Swapping side chains on a minibinder for a DNA protection protein

A phenylalanine sits on the surface of the target, a DNA starvation/stationary phase protection protein from the Terrabacteria group, with a valine beside it and acidic residues nearby. A 64-residue helical minibinder was modelled against this site. Every structure and every outcome described here was computed, and none was measured.

Target sequence: MKQTELMNKYVADLAVLNVKFHNLHWNVVGENFETVHVYIEKLYDDLFLKFDEVAERIKMLGEFPKASLASYLELTTIEELDNKDYAIEETFKILQVELKTLKQMAHDIRLLADDNDDFVTVALMEDHIGAYDKEIWFIKQTLK

Starting binder: SERARRRRIARENNKKFLAIMKRYHEKVKAVRKAGGPDAAEQIKALYKEKWRQLAELKEEYDRQ

Predicted structure:
Amino acid sequence: MKQTELMNKYVADLAVLNVKFHNLHWNVVGENFETVHVYIEKLYDDLFLKFDEVAERIKMLGEFPKASLASYLELTTIEELDNKDYAIEETFKILQVELKTLKQMAHDIRLLADDNDDFVTVALMEDHIGAYDKEIWFIKQTLK
Amino acid sequence: SERARRRRIARENNKKFLAIMKRYHEKVKAVRKAGGPDAAEQIKALYKEKWRQLAELKEEYDRQ
Repeated sequence: MKQTELMNKYVADLAVLNVKFHNLHWNVVGENFETVHVYIEKLYDDLFLKFDEVAERIKMLGEFPKASLASYLELTTIEELDNKDYAIEETFKILQVELKTLKQMAHDIRLLADDNDDFVTVALMEDHIGAYDKEIWFIKQTLK
Repeated sequence: SERARRRRIARENNKKFLAIMKRYHEKVKAVRKAGGPDAAEQIKALYKEKWRQLAELKEEYDRQ
């Protein structure tokens, strides 16, 4: 797959996960609701920043980032959630799975960018991977 | 090596890129939180300045 094609898939995943994390933000229920509610808000705010960073990087590479909901739904493999209550433990498990998916996407883009000597994209993906690792570790500790 | 030099330059460029992106993300968020009658025009000006700084950063990188 061409590097910018994979980067556009990442843009799509980030866009769809923004909505998915909002679903969890609204619908999480249980003990420590307030703390988890705020944590999820931090996560989707961080994802929105990364969404913009990747899109701007595609633009700097001389291409147009995908910028429509229709294109995001075509590109993403992220599964949307039903509109219902989600328990705290279930919510953290979902968040962890999706953060691991994003980490793998950033890793795959990093490999293609390195092969293309696009070291700026490599550096960007390395920063994304580090951020995802931190959150995956945080959730792992919380789920113990 | 030339590859190592290019990697170092790219990493420094990325630090500046991330700083610009974060700065304007926070500024836009603050304007939206505060609200007010001029919020839309303030946000428009913030995006224009962000783009200007990103364009300069790209030119700086391309000269290296």

The binder's first helix made most of the contacts, running from the target's F119 and V120, past L124 and M60, to an acidic stretch between E56 and D45. A script chose the swaps, making each variant from the best design so far, the incumbent.

M21R/H25L replaced a methionine lying against the target's D52, E53 and E56, and a histidine that hydrogen-bonded to its D45 and touched L49. Binding was predicted to worsen. The binder could not be placed reliably, so no contacts explain why.

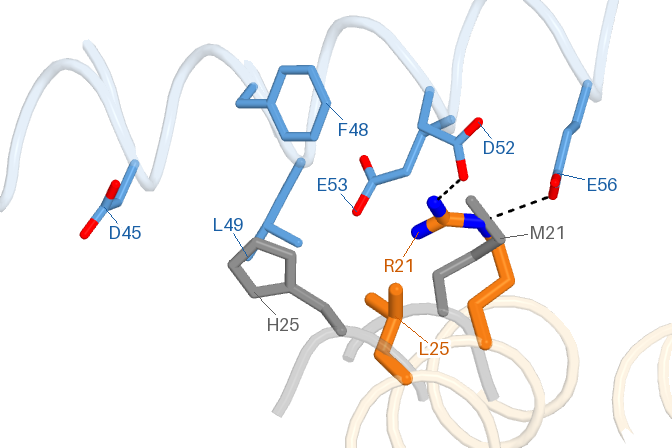
M21R/H25L near the target's D45, L49, D52, E53 and E56, with old side chains gray, new ones orange and target residues blue. Throughout, dashed lines are the polar contacts of just the one model drawn; a bond that most other predictions lack is treated as absent in the text.

F17S/K22R changed a phenylalanine resting on the target's E53, M60 and L124, and a lysine that grazed its L49. Affinity was estimated to be lower than the incumbent's. R22 formed a salt bridge with the target's D46, but S17 held no lasting contact, and the binder's R6 and N14 lost bonds to D117 and the A123 backbone. Removing the ring probably cost hydrophobic contact, though the swaps were not separated.

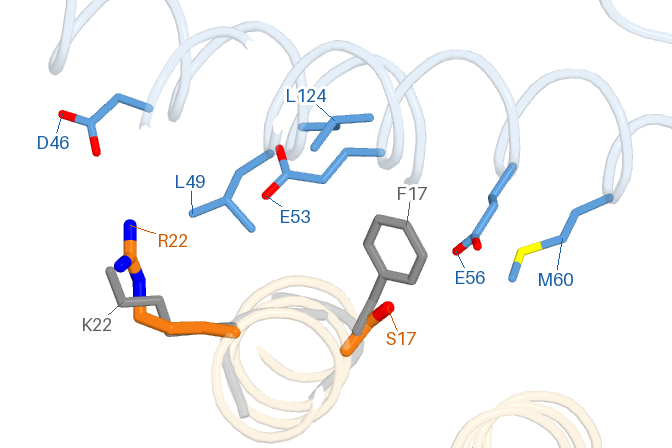
F17S/K22R with the target's D46, L49, E53, M60 and L124.

R3K/N13M altered an arginine that paired with the target's D114 and D117 and leaned on F119, plus an asparagine that only brushed its V120. This variant was predicted to bind more avidly and became the incumbent. M13 settled against V120, and K3 kept the D117 bridge. The binder's R7 switched from the target's E126 to D114, leaving the like-charged R110 behind. Either better nonpolar cover or less repulsion could explain the gain.

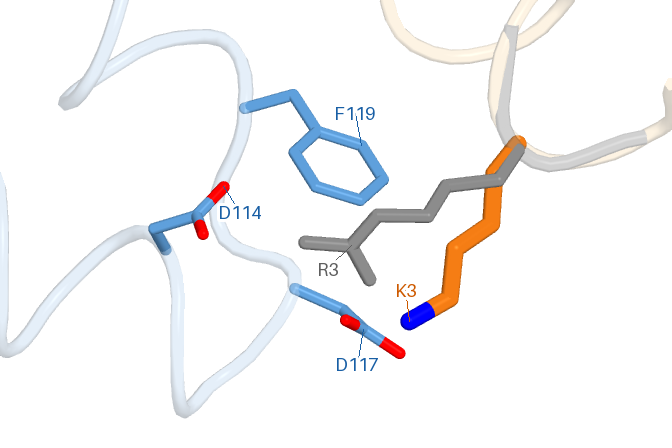
R3K with the target's D114, D117 and F119.

F17I/K58R replaced the ring lying across the target's E53, E56, M60 and L124, and a lysine at the edge of its M60. Predicted binding worsened sharply. I17 merely grazed the target's V120, and R58 stayed marginal. The binder's M13 lost V120 and H25 lost its bond to D45, although R11 gained a bridge to the target's E126. As with serine, the shorter side chain probably could not fill the ring's place.

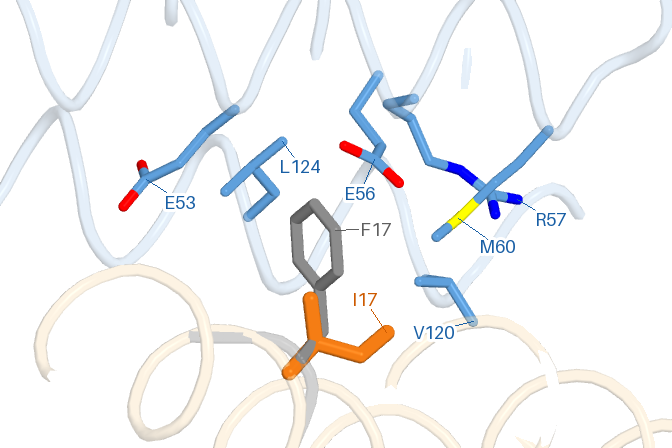
F17I with the target's E53, E56, M60, V120 and L124.

L18M exchanged a leucine that touched the target's E53 and D127. Estimated affinity rose above the incumbent's, and the swap was kept. M18 retained both contacts and also reached the target's L124. Methionine is longer than leucine and unbranched, which likely let it extend to that hydrophobic neighbor.

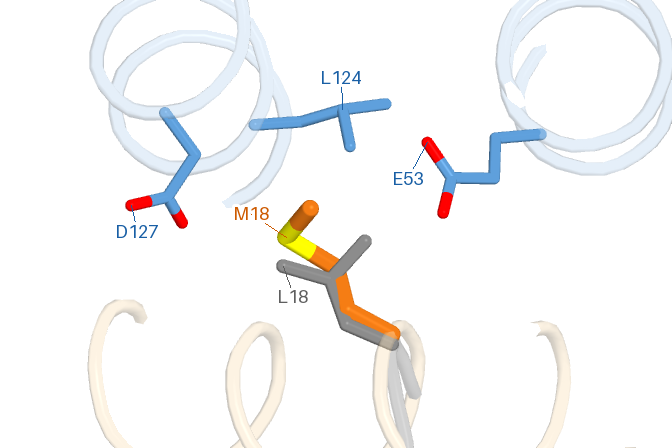
L18M with the target's E53, L124 and D127.

L54M made the same exchange on the second helix, where the leucine rested on the target's M60. The variant was expected to bind less avidly than the incumbent. M54 left M60 and only skimmed the target's E56, suggesting that leucine's compact shape fitted this spot better.

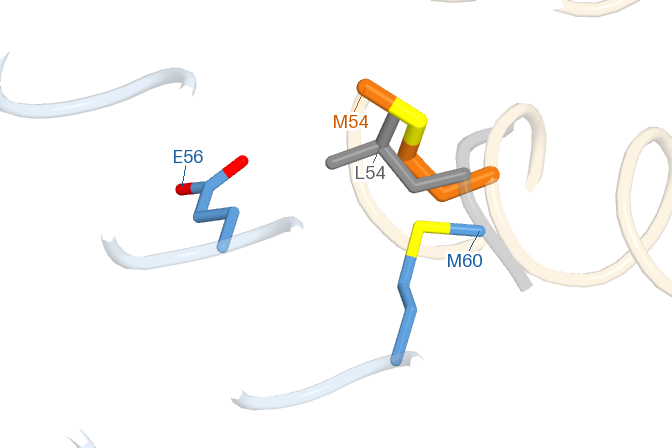
L54M with the target's E56 and M60.

A4E put a negative charge in place of an alanine with no stable target contact. Predicted binding held, and the incumbent stayed. The glutamate found no partner either, presumably lying too far from the acidic surface to matter.

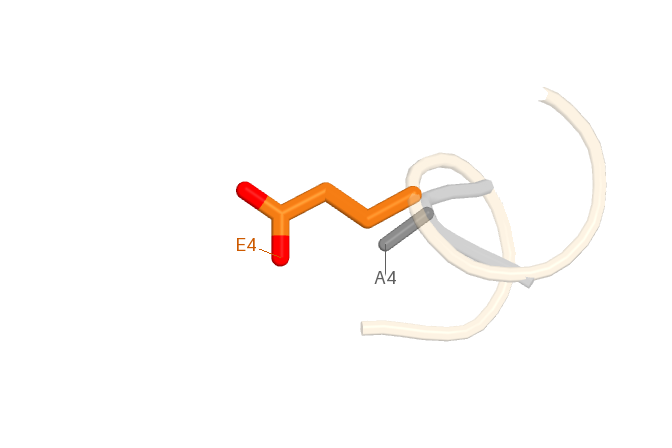
A4E, with no target residue near enough to draw.

R11V replaced an arginine that just reached the target's A123. Affinity was estimated to be close to the incumbent's, so the swap was dropped. Valine touched A123 just as lightly, and a new hydrogen bond from the binder's R6 to the target's D117 backbone brought no evident benefit.

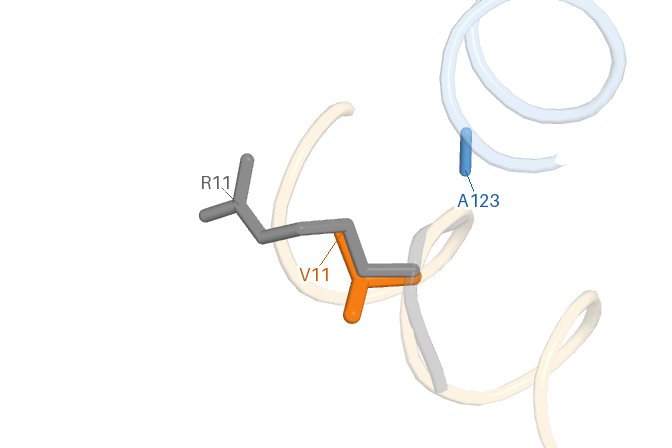
R11V with the target's A123.

Q42R/Y47E changed two second-helix residues, neither in regular contact with the target. The variant was predicted to bind more avidly and took over as incumbent. The new side chains also stayed off the target. Elsewhere, the binder's H25 moved its hydrogen bond from the target's D45 to D52, binder E26 no longer sat near the like-charged D45, and binder L54 lost M60. A small repositioning may have eased repulsion, but direct contacts do not explain the gain.

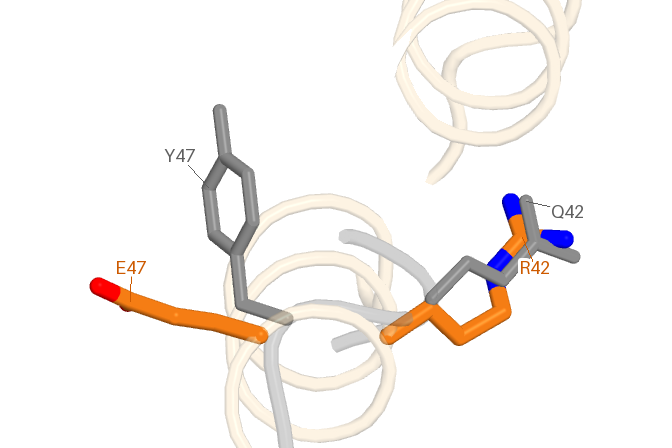
Q42R/Y47E, with no target residue near enough to draw.

I9L/R11V altered an isoleucine with no settled partner, along with the arginine bordering the target's A123. Binding held in the prediction, and neither swap was kept. L9 stayed clear of the target and V11 grazed A123, leaving the interface much as it was.

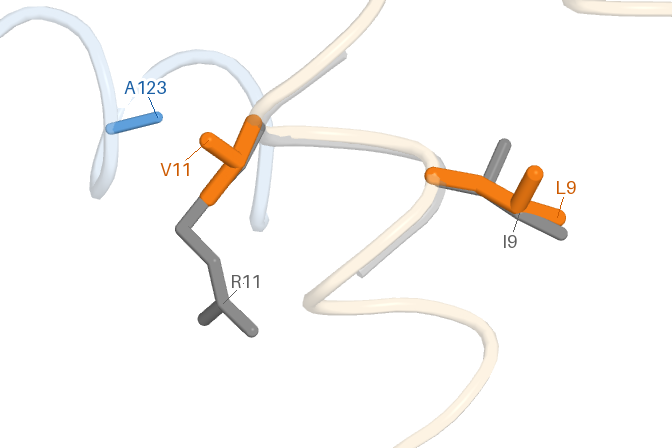
I9L/R11V with the target's A123.

R11V/K48A paired that arginine swap with removal of a lysine outside the interface. Estimated affinity was near that of the incumbent, which remained in place. V11 again brushed the target's A123, and A48 made no lasting contact. Apparently neither positive charge contributed much.

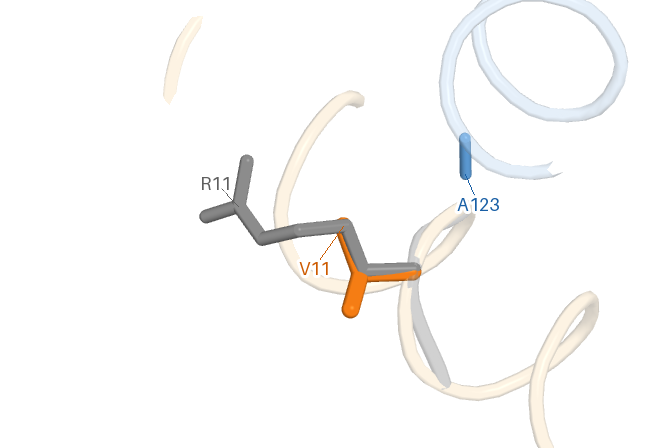
R11V beside the target's A123.

M18F/K22I replaced the methionine spanning the target's E53, L124 and D127, and the lysine skimming its L49. The variant was expected to bind far less avidly than the incumbent. No dependable bound arrangement emerged. A rigid ring may not fit where methionine could bend, but K22I could share the blame.

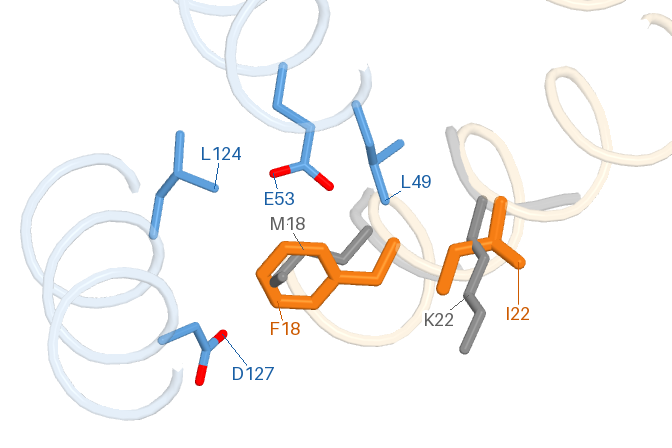
M18F/K22I with the target's L49, E53, L124 and D127.

A10I enlarged an alanine set against the target's F119 and V120. Modelled binding worsened greatly. I10 still touched both, and the binder's L54 regained M60, but K3 and R6 lost their salt bridges to the target's D117, and K3 lost a contact it had by then made with F119. The extra bulk probably propped this end of the helix away from the surface.

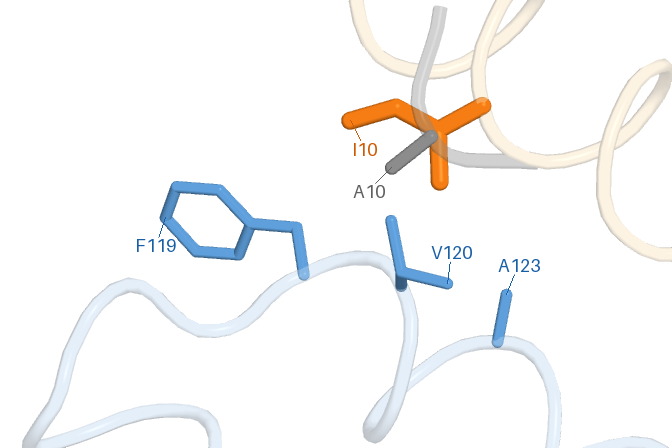
A10I with the target's F119, V120 and A123.

R11K/M18K put lysines in place of the arginine near the target's A123 and the methionine on its E53, L124 and D127. Affinity was estimated to fall below the incumbent's. K11 grazed the target's A123 and E126, while K18 kept L124 and D127, lost E53 and formed no salt bridge. Since position 11 had tolerated valine, the likelier cause was an unpaired charge against hydrophobic L124.

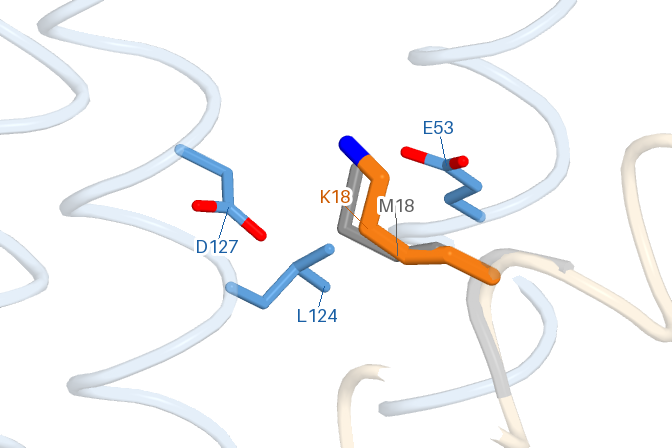
M18K with the target's E53, L124 and D127.

E56A removed the binder's own E56, a second-helix glutamate with no persistent target contact. The variant was predicted to bind about as well as the incumbent and was not adopted. Alanine also stayed out of the interface, so shedding a negative charge there seemed to matter little.

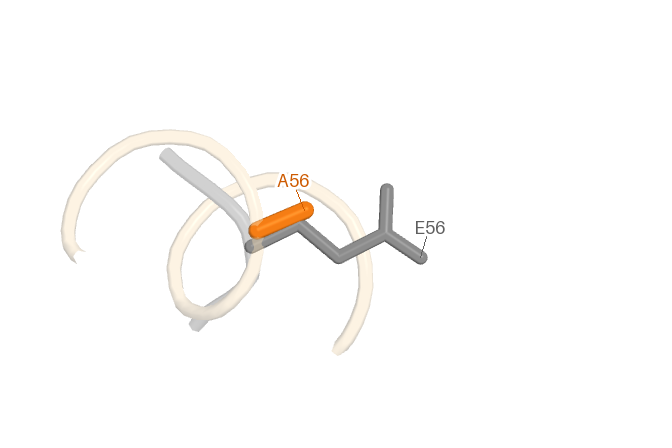
The binder's E56A, with no target residue near enough to draw.

R6K/Y61F changed an arginine that bridged to the target's D117 and lay on F119, and a tyrosine touching its V120. Computed binding held, leaving the incumbent unchanged. K6 kept F119 but lost the bridge, and F61 still met V120. That bridge and the tyrosine hydroxyl looked dispensable, unless the two effects cancelled.

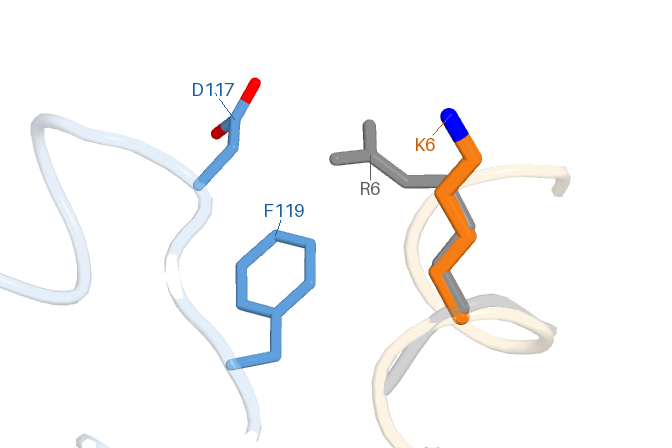
R6K with the target's D117 and F119.

The best design overall carried R3K/N13M/L18M/Q42R/Y47E. It was predicted to bind far better than the start, with a confidently modelled interface.

Final binder: SEKARRRRIAREMNKKFMAIMKRYHEKVKAVRKAGGPDAAERIKALEKEKWRQLAELKEEYDRQ

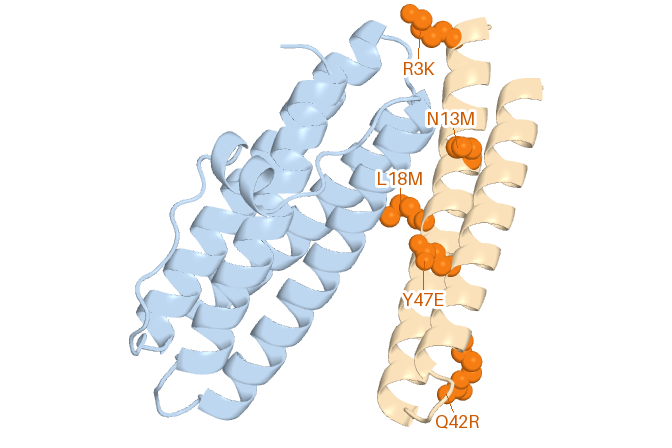
The final complex, with the target pale blue, the binder pale orange and the side chains changed from the start as orange spheres.

For this target, the predictions favored a closely fitted hydrophobic stripe along the binder's first helix: a small alanine at 10 against the target's F119 and V120, an aromatic ring at 17 over M60 and L124, and a flexible, uncharged methionine at 18 reaching L124. Methionine at 13 extended the stripe, though its benefit, like that of R42 and E47, was never isolated.

Around the stripe, the favored design met the target's acids with basic residues at 3, 6, 7, 29 and 50, hydrogen bonds from N14 and H25, and the packing of M21, although several of these were never varied. Binder positions 4, 9, 11, 48 and 56 tolerated the swaps tried. The predictions argued against bulk at 10 and methionine at 54 and, from paired swaps only, against shrinking 17, placing a ring or charge at 18, or replacing M21 and H25 together.